The starting design was an antibody Fv that had no reliably placed binding position on its target, 2-hydroxy-3-oxopropionate reductase from Klebsiella pneumoniae. All structures here were modeled, and every effect on binding is a prediction, not a measurement. Residues are numbered sequentially along each chain, without an antibody numbering scheme.

Target sequence: MSTLPKVAVLGLGAMGHAFASNLLKNGFTVAGWNRSPARGEDLQAHGLSLHATPQQAVADAEVIISMLADGEATLEVLAQIAPACQPQAIYCQMGTIGLPETRQAIALLRELQPAMTYIDAPVSGTKAPAEKAVEVARSSAESDAMA

Starting design: VH: EVQLQESGPSLVKPSQTLSLTCSVTGDSITNDVWSWIRKFPGNKLEYMGYIDGPGNTYYHPSLKSRISITRDTSKNQYYLQLNSVTTEDTATYYCARFNMDYWGQGTSVTVSS VL: DIVLTQSPATLSVTPGDSVSLSCRASQSIAILLHWYQQKSHESPRLLIKYAKTLVSGIPSRFSGSGSGTDFTLSINSVETEDFGMYFCQQALRLPYTFGGGTKLEIK

The predicted pose of the binder on its target:
Amino acid sequence: MSTLPKVAVLGLGAMGHAFASNLLKNGFTVAGWNRSPARGEDLQAHGLSLHATPQQAVADAEVIISMLADGEATLEVLAQIAPACQPQAIYCQMGTIGLPETRQAIALLRELQPAMTYIDAPVSGTKAPAEKAVEVARSSAESDAMA
Amino acid sequence: EVQLQESGPSLVKPSQTLSLTCSVTGDSITNDVWSWIRKFPGNKLEYMGYIDGPGNTYYHPSLKSRISITRDTSKNQYYLQLNSVTTEDTATYYCARFNMDYWGQGTSVTVSS
Amino acid sequence: DIVLTQSPATLSVTPGDSVSLSCRASQSIAILLHWYQQKSHESPRLLIKYAKTLVSGIPSRFSGSGSGTDFTLSINSVETEDFGMYFCQQALRLPYTFGGGTKLEIK
């Protein structure tokens, strides 16, 4: 019997919704947030804890999956959530953003929550979204978020 | 310690191309993102663009048709090229690391007939 | 573009006075605001990053505060070396933009 991490999914567009759905199917406790409040409502019937603010979504999360639209959205949300995160939580950037935005995100996280781990894990390949999310969550303690 | 230094002409004629070099020491330019910024007479600062480690660029939309930022990793230098200059391009030009903790000394460029 | 409005344009003070410089953004930039000092014939110097974090080597008389749209740089007991220009800069959205500056000058 293994204990699955509590997961927050930020951004419930097409891919983020798929991640949240597959995590729920695999028995994870999942919190979600999206800028458009109606997104993710269908997943509440499957156990999603849908939150009005990204801060509320991450408060109990051990793993945070970010699938926001672009680098600007990512930086804005990261600045809002970092003070509310668990100190040793793992932030997994799964949306594609540029190298400059990635450097800013890492620097911002180090400033606001230095014990958190940043993982750059953009979605690619043929793996199912749930398999990718589980893989990232289980292996994140072994990964170096920064070089 | 990272150091940056701009070099290039101090006078350029209208319609010509302004070409500047930033020489970087203390780190490889492939390890970071590198910017060009200019300061107009009257103390207005403008972010012009960047080049990153892999060579991707960003350009200010108002400059996009005239600007090019390139690099030579073997010389640890990156470059600004601004085409079709006018007197409104008269400014002090700075190179800077992306997080703007290190700046070059600046080079004054006048665009005049 | 995100417009940053700095006020006042000029502050005339005596060394030892305490001052506050304002930067107001046209839309929320969270804490993605930086402060720079530029003295005559010098390059800009980063003072404060992320609204309130003092850069290593900057005297503790400098401090920053604010979030969203309203930001303040404070100098507690101005010293003669503090006179010069002060700029704020937003780092949320490209193109990054700067305020018009506040000149701190001796009365």

The first variant was light-chain Ile31Ser in CDR-L1, where the isoleucine had no contacts that could be trusted. The predicted effect was negative. The Fv still lacked a settled position, so contacts could not explain the result, and the starting sequence remained the working design.

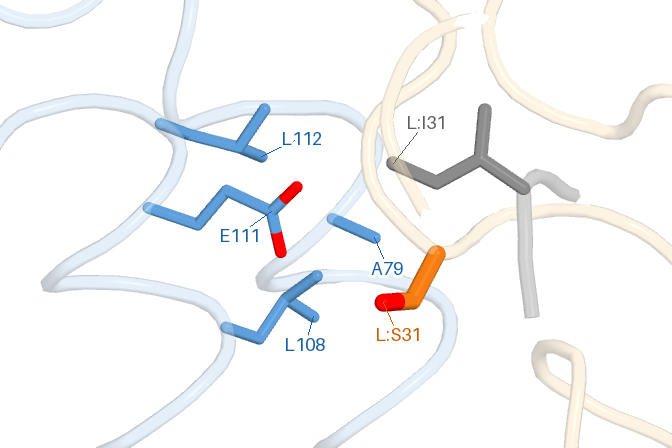
Light-chain Ile31Ser near target Ala79, Leu108, Glu111 and Leu112, with the old side chain in gray, the new one in orange and target residues in blue. These views use one predicted model apiece and draw its polar contacts as dashes; the text counts only contacts that most of the models share.

Light-chain Leu94Gln changed a CDR-L3 residue that likewise had no assignable partner. This variant was predicted to bind far more tightly and became the working design. The Fv now had a defined position, with a backbone hydrogen bond between Gln94 and target Glu72. A polar residue may suit this acidic neighborhood better than leucine, though a backbone bond alone does not explain so large a gain.

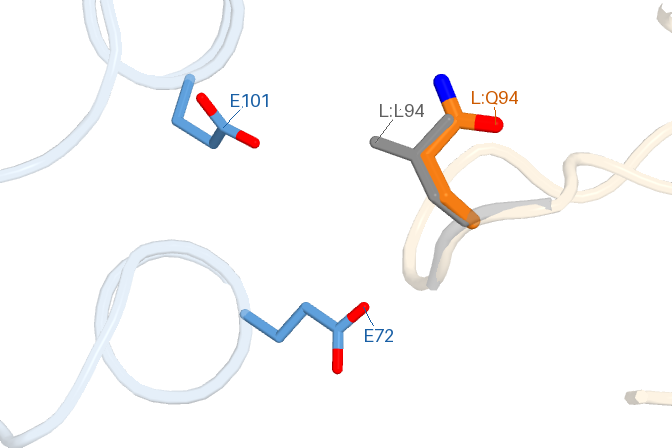
Light-chain Leu94Gln with target Glu72 and Glu101.

In CDR-L1, light-chain Leu32Phe replaced a leucine that only grazed target Leu75, Ala79 and Gln104. It came out behind in the prediction and was dropped. The phenylalanine packed against target Leu75, Ala79 and Leu108, while heavy-chain Asp32 and Val33 gained packing on target Arg103 and Leu99, respectively. These added contacts did not account for the setback; perhaps the rigid ring fitted less comfortably than leucine.

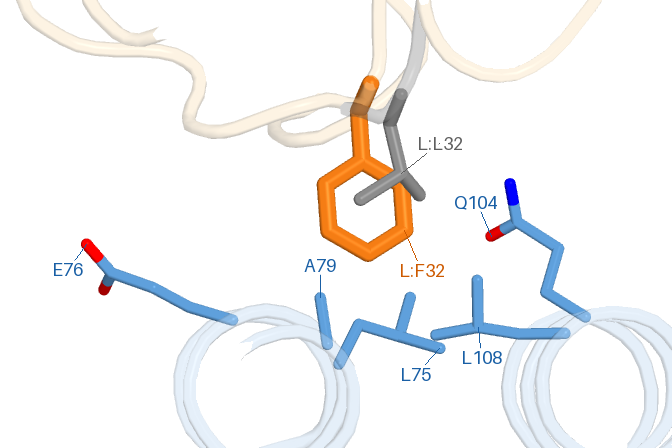
Light-chain Leu32Phe with target Leu75, Glu76, Ala79, Gln104 and Leu108.

Heavy-chain Pro54Tyr altered a CDR-H2 proline that rested against target Leu99. The predicted effect was strongly negative, and the proline stayed. With tyrosine, the Fv could no longer be placed reliably. Proline restricts the backbone, so the substitution may have disturbed the loop's shape as well as adding bulk.

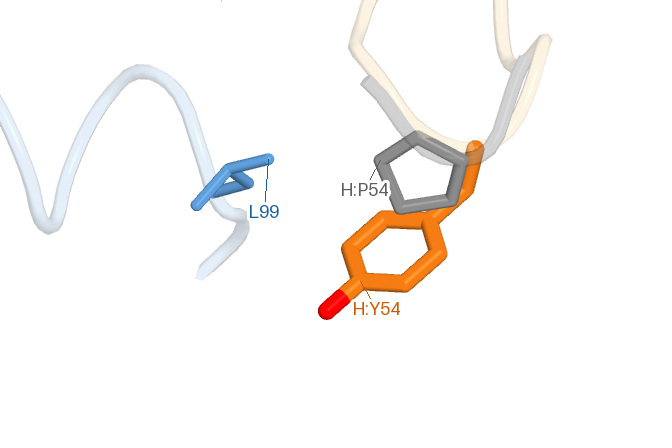
Heavy-chain Pro54Tyr with target Leu99.

In the same loop, heavy-chain Tyr50Leu replaced a ring that packed against target Pro100. Predicted binding was essentially unchanged, and the substitution was not adopted. Leucine maintained the contact, and heavy-chain Val33 gained packing on target Leu99. A nonpolar surface seemed sufficient here, with no clear need for the ring or its hydroxyl.

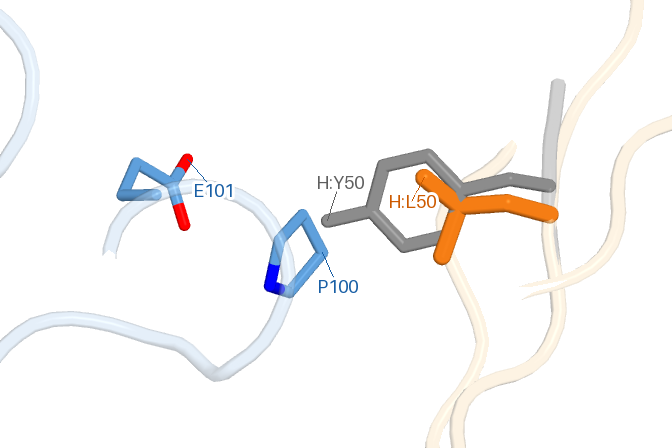
Heavy-chain Tyr50Leu with target Pro100 and Glu101.

Light-chain Ala91Thr changed a CDR-L3 alanine that made a backbone hydrogen bond with target Gln104. The variant came out ahead in the prediction and became the working design. Threonine kept that bond and also hydrogen-bonded to Gln104 through its side chain, while light-chain Tyr96 lost its own bond to that residue. Heavy-chain Val33 gained packing on target Leu99, and light-chain Leu32 on target Leu108. The new hydroxyl probably gave the glutamine's amide a well-placed partner.

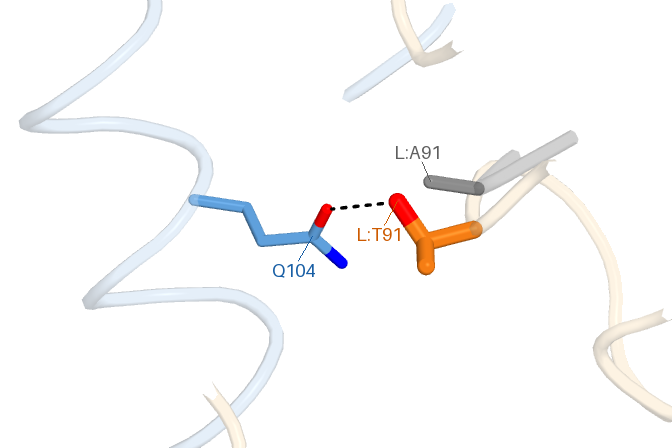
Light-chain Ala91Thr with target Gln104.

Light-chain Tyr96Phe removed the hydroxyl from a CDR-L3 residue that now only brushed target Pro100, Glu101 and Gln104. It was predicted to bind much more weakly and was discarded. Phenylalanine retained only a faint contact with Gln104, and light-chain Thr91 lost its side-chain hydrogen bond to that residue. The tyrosine hydroxyl may have helped organize this polar cluster despite making little direct contact.

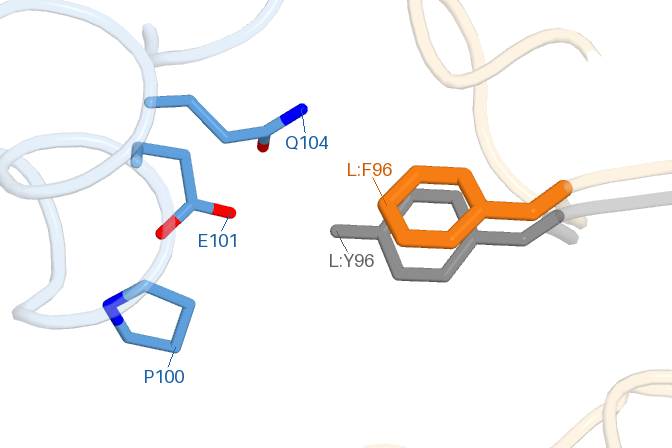
Light-chain Tyr96Phe with target Pro100, Glu101 and Gln104.

Heavy-chain Pro54Met returned to the CDR-H2 proline, which had no consistent target contact in the current working design. The predicted effect was negative, so proline was retained. Methionine found no lasting partner either. Since both an aromatic and a flexible replacement had fallen behind, the proline's value probably lay in shaping the loop.

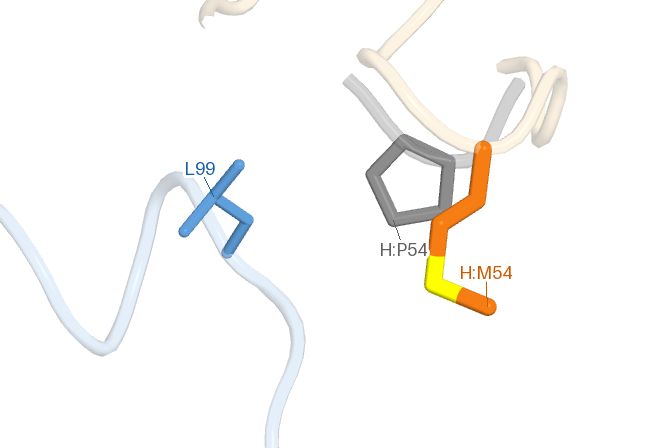
Heavy-chain Pro54Met with target Leu99.

Light-chain Arg93Asn replaced a CDR-L3 arginine that packed against target Glu72 and formed salt bridges with Glu72 and Glu76. This variant came out far behind in the prediction and was set aside. The Fv lost its defined position. Short, neutral asparagine offered neither the reach nor the charge to pair with those glutamates, which suggested that the salt bridges anchored the complex.

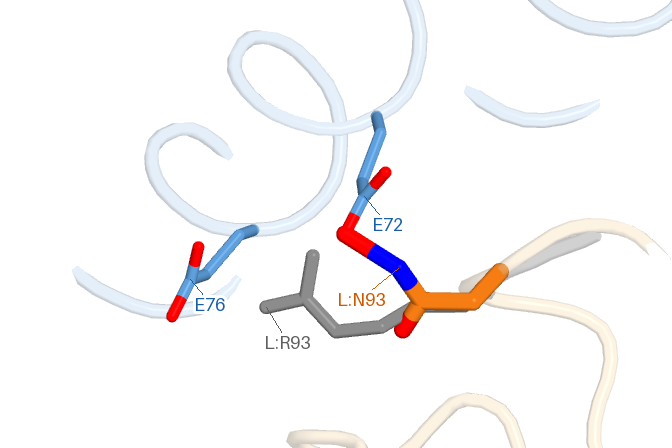
Light-chain Arg93Asn with target Glu72 and Glu76.

Light-chain Thr91Val exchanged the hydroxyl for a methyl group in a residue with both backbone and side-chain hydrogen bonds to target Gln104. Much weaker binding was predicted, and threonine stayed. Valine kept the backbone bond, but its side chain merely packed against Gln104. Light-chain Leu32 also lost its packing on target Leu108, and light-chain Gln94 its backbone bond with target Glu72. Because valine and threonine are similar in shape, the earlier gain over alanine most likely came from the hydroxyl and not from added bulk.

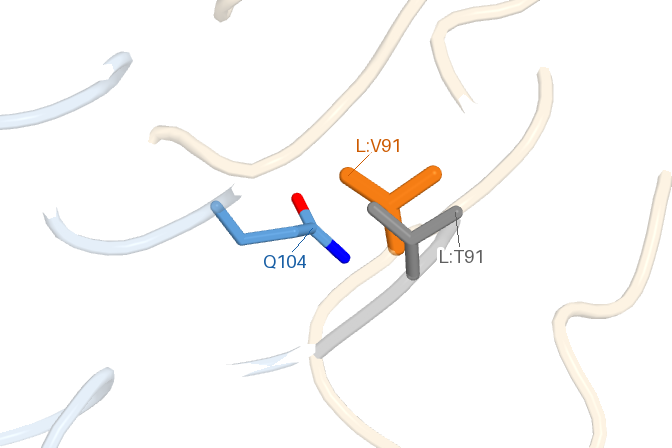
Light-chain Thr91Val with target Gln104.

In CDR-H1, heavy-chain Asn31Leu changed a residue that made a backbone hydrogen bond with target Arg103. The prediction hardly moved, and the working design was left alone. Leucine preserved the bond, as might be expected for an interaction that did not use the binder's side chain.

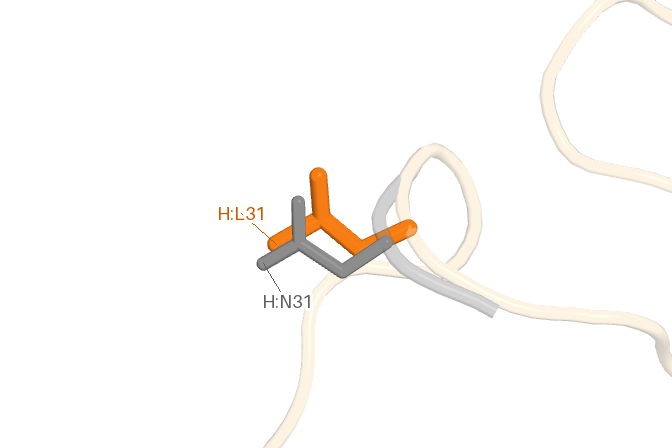
Heavy-chain Asn31Leu, with no target residue close enough to be drawn.

Heavy-chain Asp52Tyr replaced a CDR-H2 aspartate that lay against target Leu99. The predicted effect was positive, and the substitution joined the working design. Tyrosine packed against both Leu99 and Pro100 of the target. Its broad ring probably covered this nonpolar patch better than a small charged group, which is costly to remove from water.

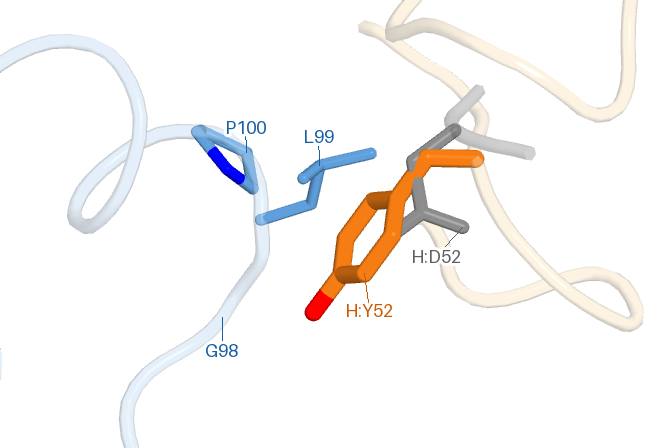
Heavy-chain Asp52Tyr with target Gly98, Leu99 and Pro100.

Heavy-chain Phe98Pro changed a CDR-H3 ring that packed against target Pro100 and Gln104. The variant was predicted to bind more weakly and was not kept. Proline made no consistent target contact, and light-chain Tyr50 lost a hydrogen bond to target Gln104. The missing aromatic packing was the likeliest cause, although proline may also have distorted the loop.

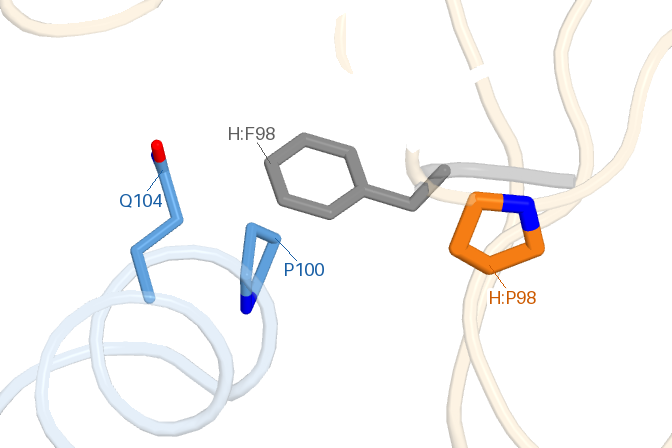
Heavy-chain Phe98Pro with target Pro100 and Gln104.

Heavy-chain Asn31Ser revisited the CDR-H1 residue with the backbone hydrogen bond to target Arg103. It came out about level in the prediction, and asparagine remained. The backbone bond again survived, consistent with a position that tolerated varied side chains. Light-chain Tyr50 lost its hydrogen bond to target Gln104 here too, suggesting that this bond contributed little on its own.

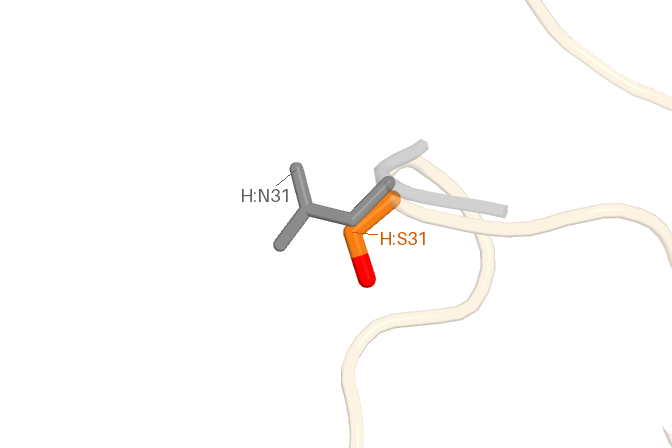
Heavy-chain Asn31Ser, with no target residue near enough to be shown.

Heavy-chain Asn99Tyr placed a ring at a CDR-H3 position where asparagine had no persistent target contact. The predicted effect was neutral, and the substitution was not carried forward. Tyrosine packed against target Arg103, but whatever that contact offered was apparently small or offset elsewhere.

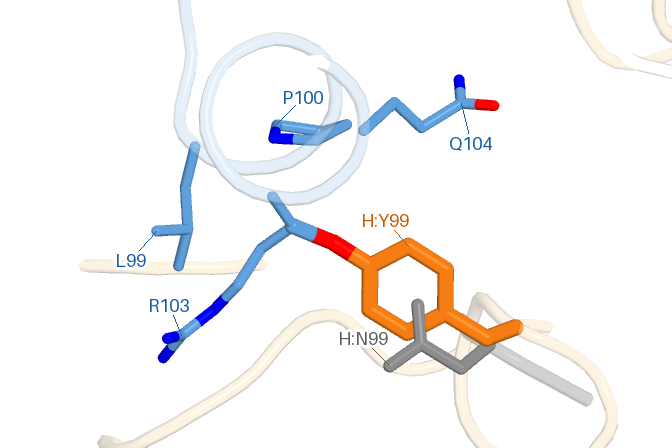
Heavy-chain Asn99Tyr with target Leu99, Pro100, Arg103 and Gln104.

The best design combined light-chain Leu94Gln and Ala91Thr with heavy-chain Asp52Tyr. It was predicted to bind far more tightly than the starting design, through a confidently modeled interface on a mostly helical surface of the target.

Final design: VH: EVQLQESGPSLVKPSQTLSLTCSVTGDSITNDVWSWIRKFPGNKLEYMGYIYGPGNTYYHPSLKSRISITRDTSKNQYYLQLNSVTTEDTATYYCARFNMDYWGQGTSVTVSS VL: DIVLTQSPATLSVTPGDSVSLSCRASQSIAILLHWYQQKSHESPRLLIKYAKTLVSGIPSRFSGSGSGTDFTLSINSVETEDFGMYFCQQTLRQPYTFGGGTKLEIK

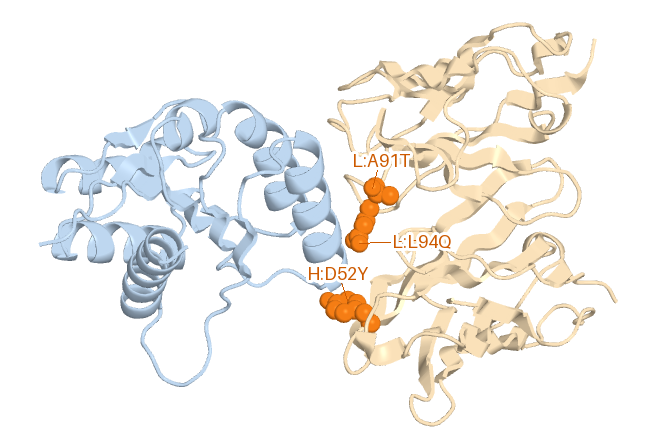
The whole final complex, with the target in pale blue, the binder in pale orange and the side chains that differ from the start as orange spheres.

The predictions favored a binder that matched each patch of this surface. Target Glu72 and Glu76 called for a long, positive side chain at light-chain 93, with glutamine preferred to leucine at light-chain 94. Target Gln104 favored a small hydroxyl-bearing residue at light-chain 91, apparently supported by light-chain Tyr96. Target Leu99 and Pro100 favored nonpolar cover, particularly rings at heavy-chain 52 and 98, while heavy-chain 50 accepted tyrosine or leucine.

Around this core, light-chain Ile31 and Leu32 covered target Leu108, with Ile31 also reaching Leu112, and aliphatic side chains were preferred at both positions. Heavy-chain Asp32 paired with target Arg103, and light-chain Thr53 hydrogen-bonded to target Glu111, though neither was varied. Heavy-chain 31 and 99 tolerated the substitutions tried. The predictions argued most strongly against removing the charge of light-chain Arg93 or the hydroxyls of light-chain Thr91 and Tyr96. They also disfavored replacing heavy-chain Pro54 or Phe98, and enlarging light-chain Leu32 to phenylalanine, even though that added contacts.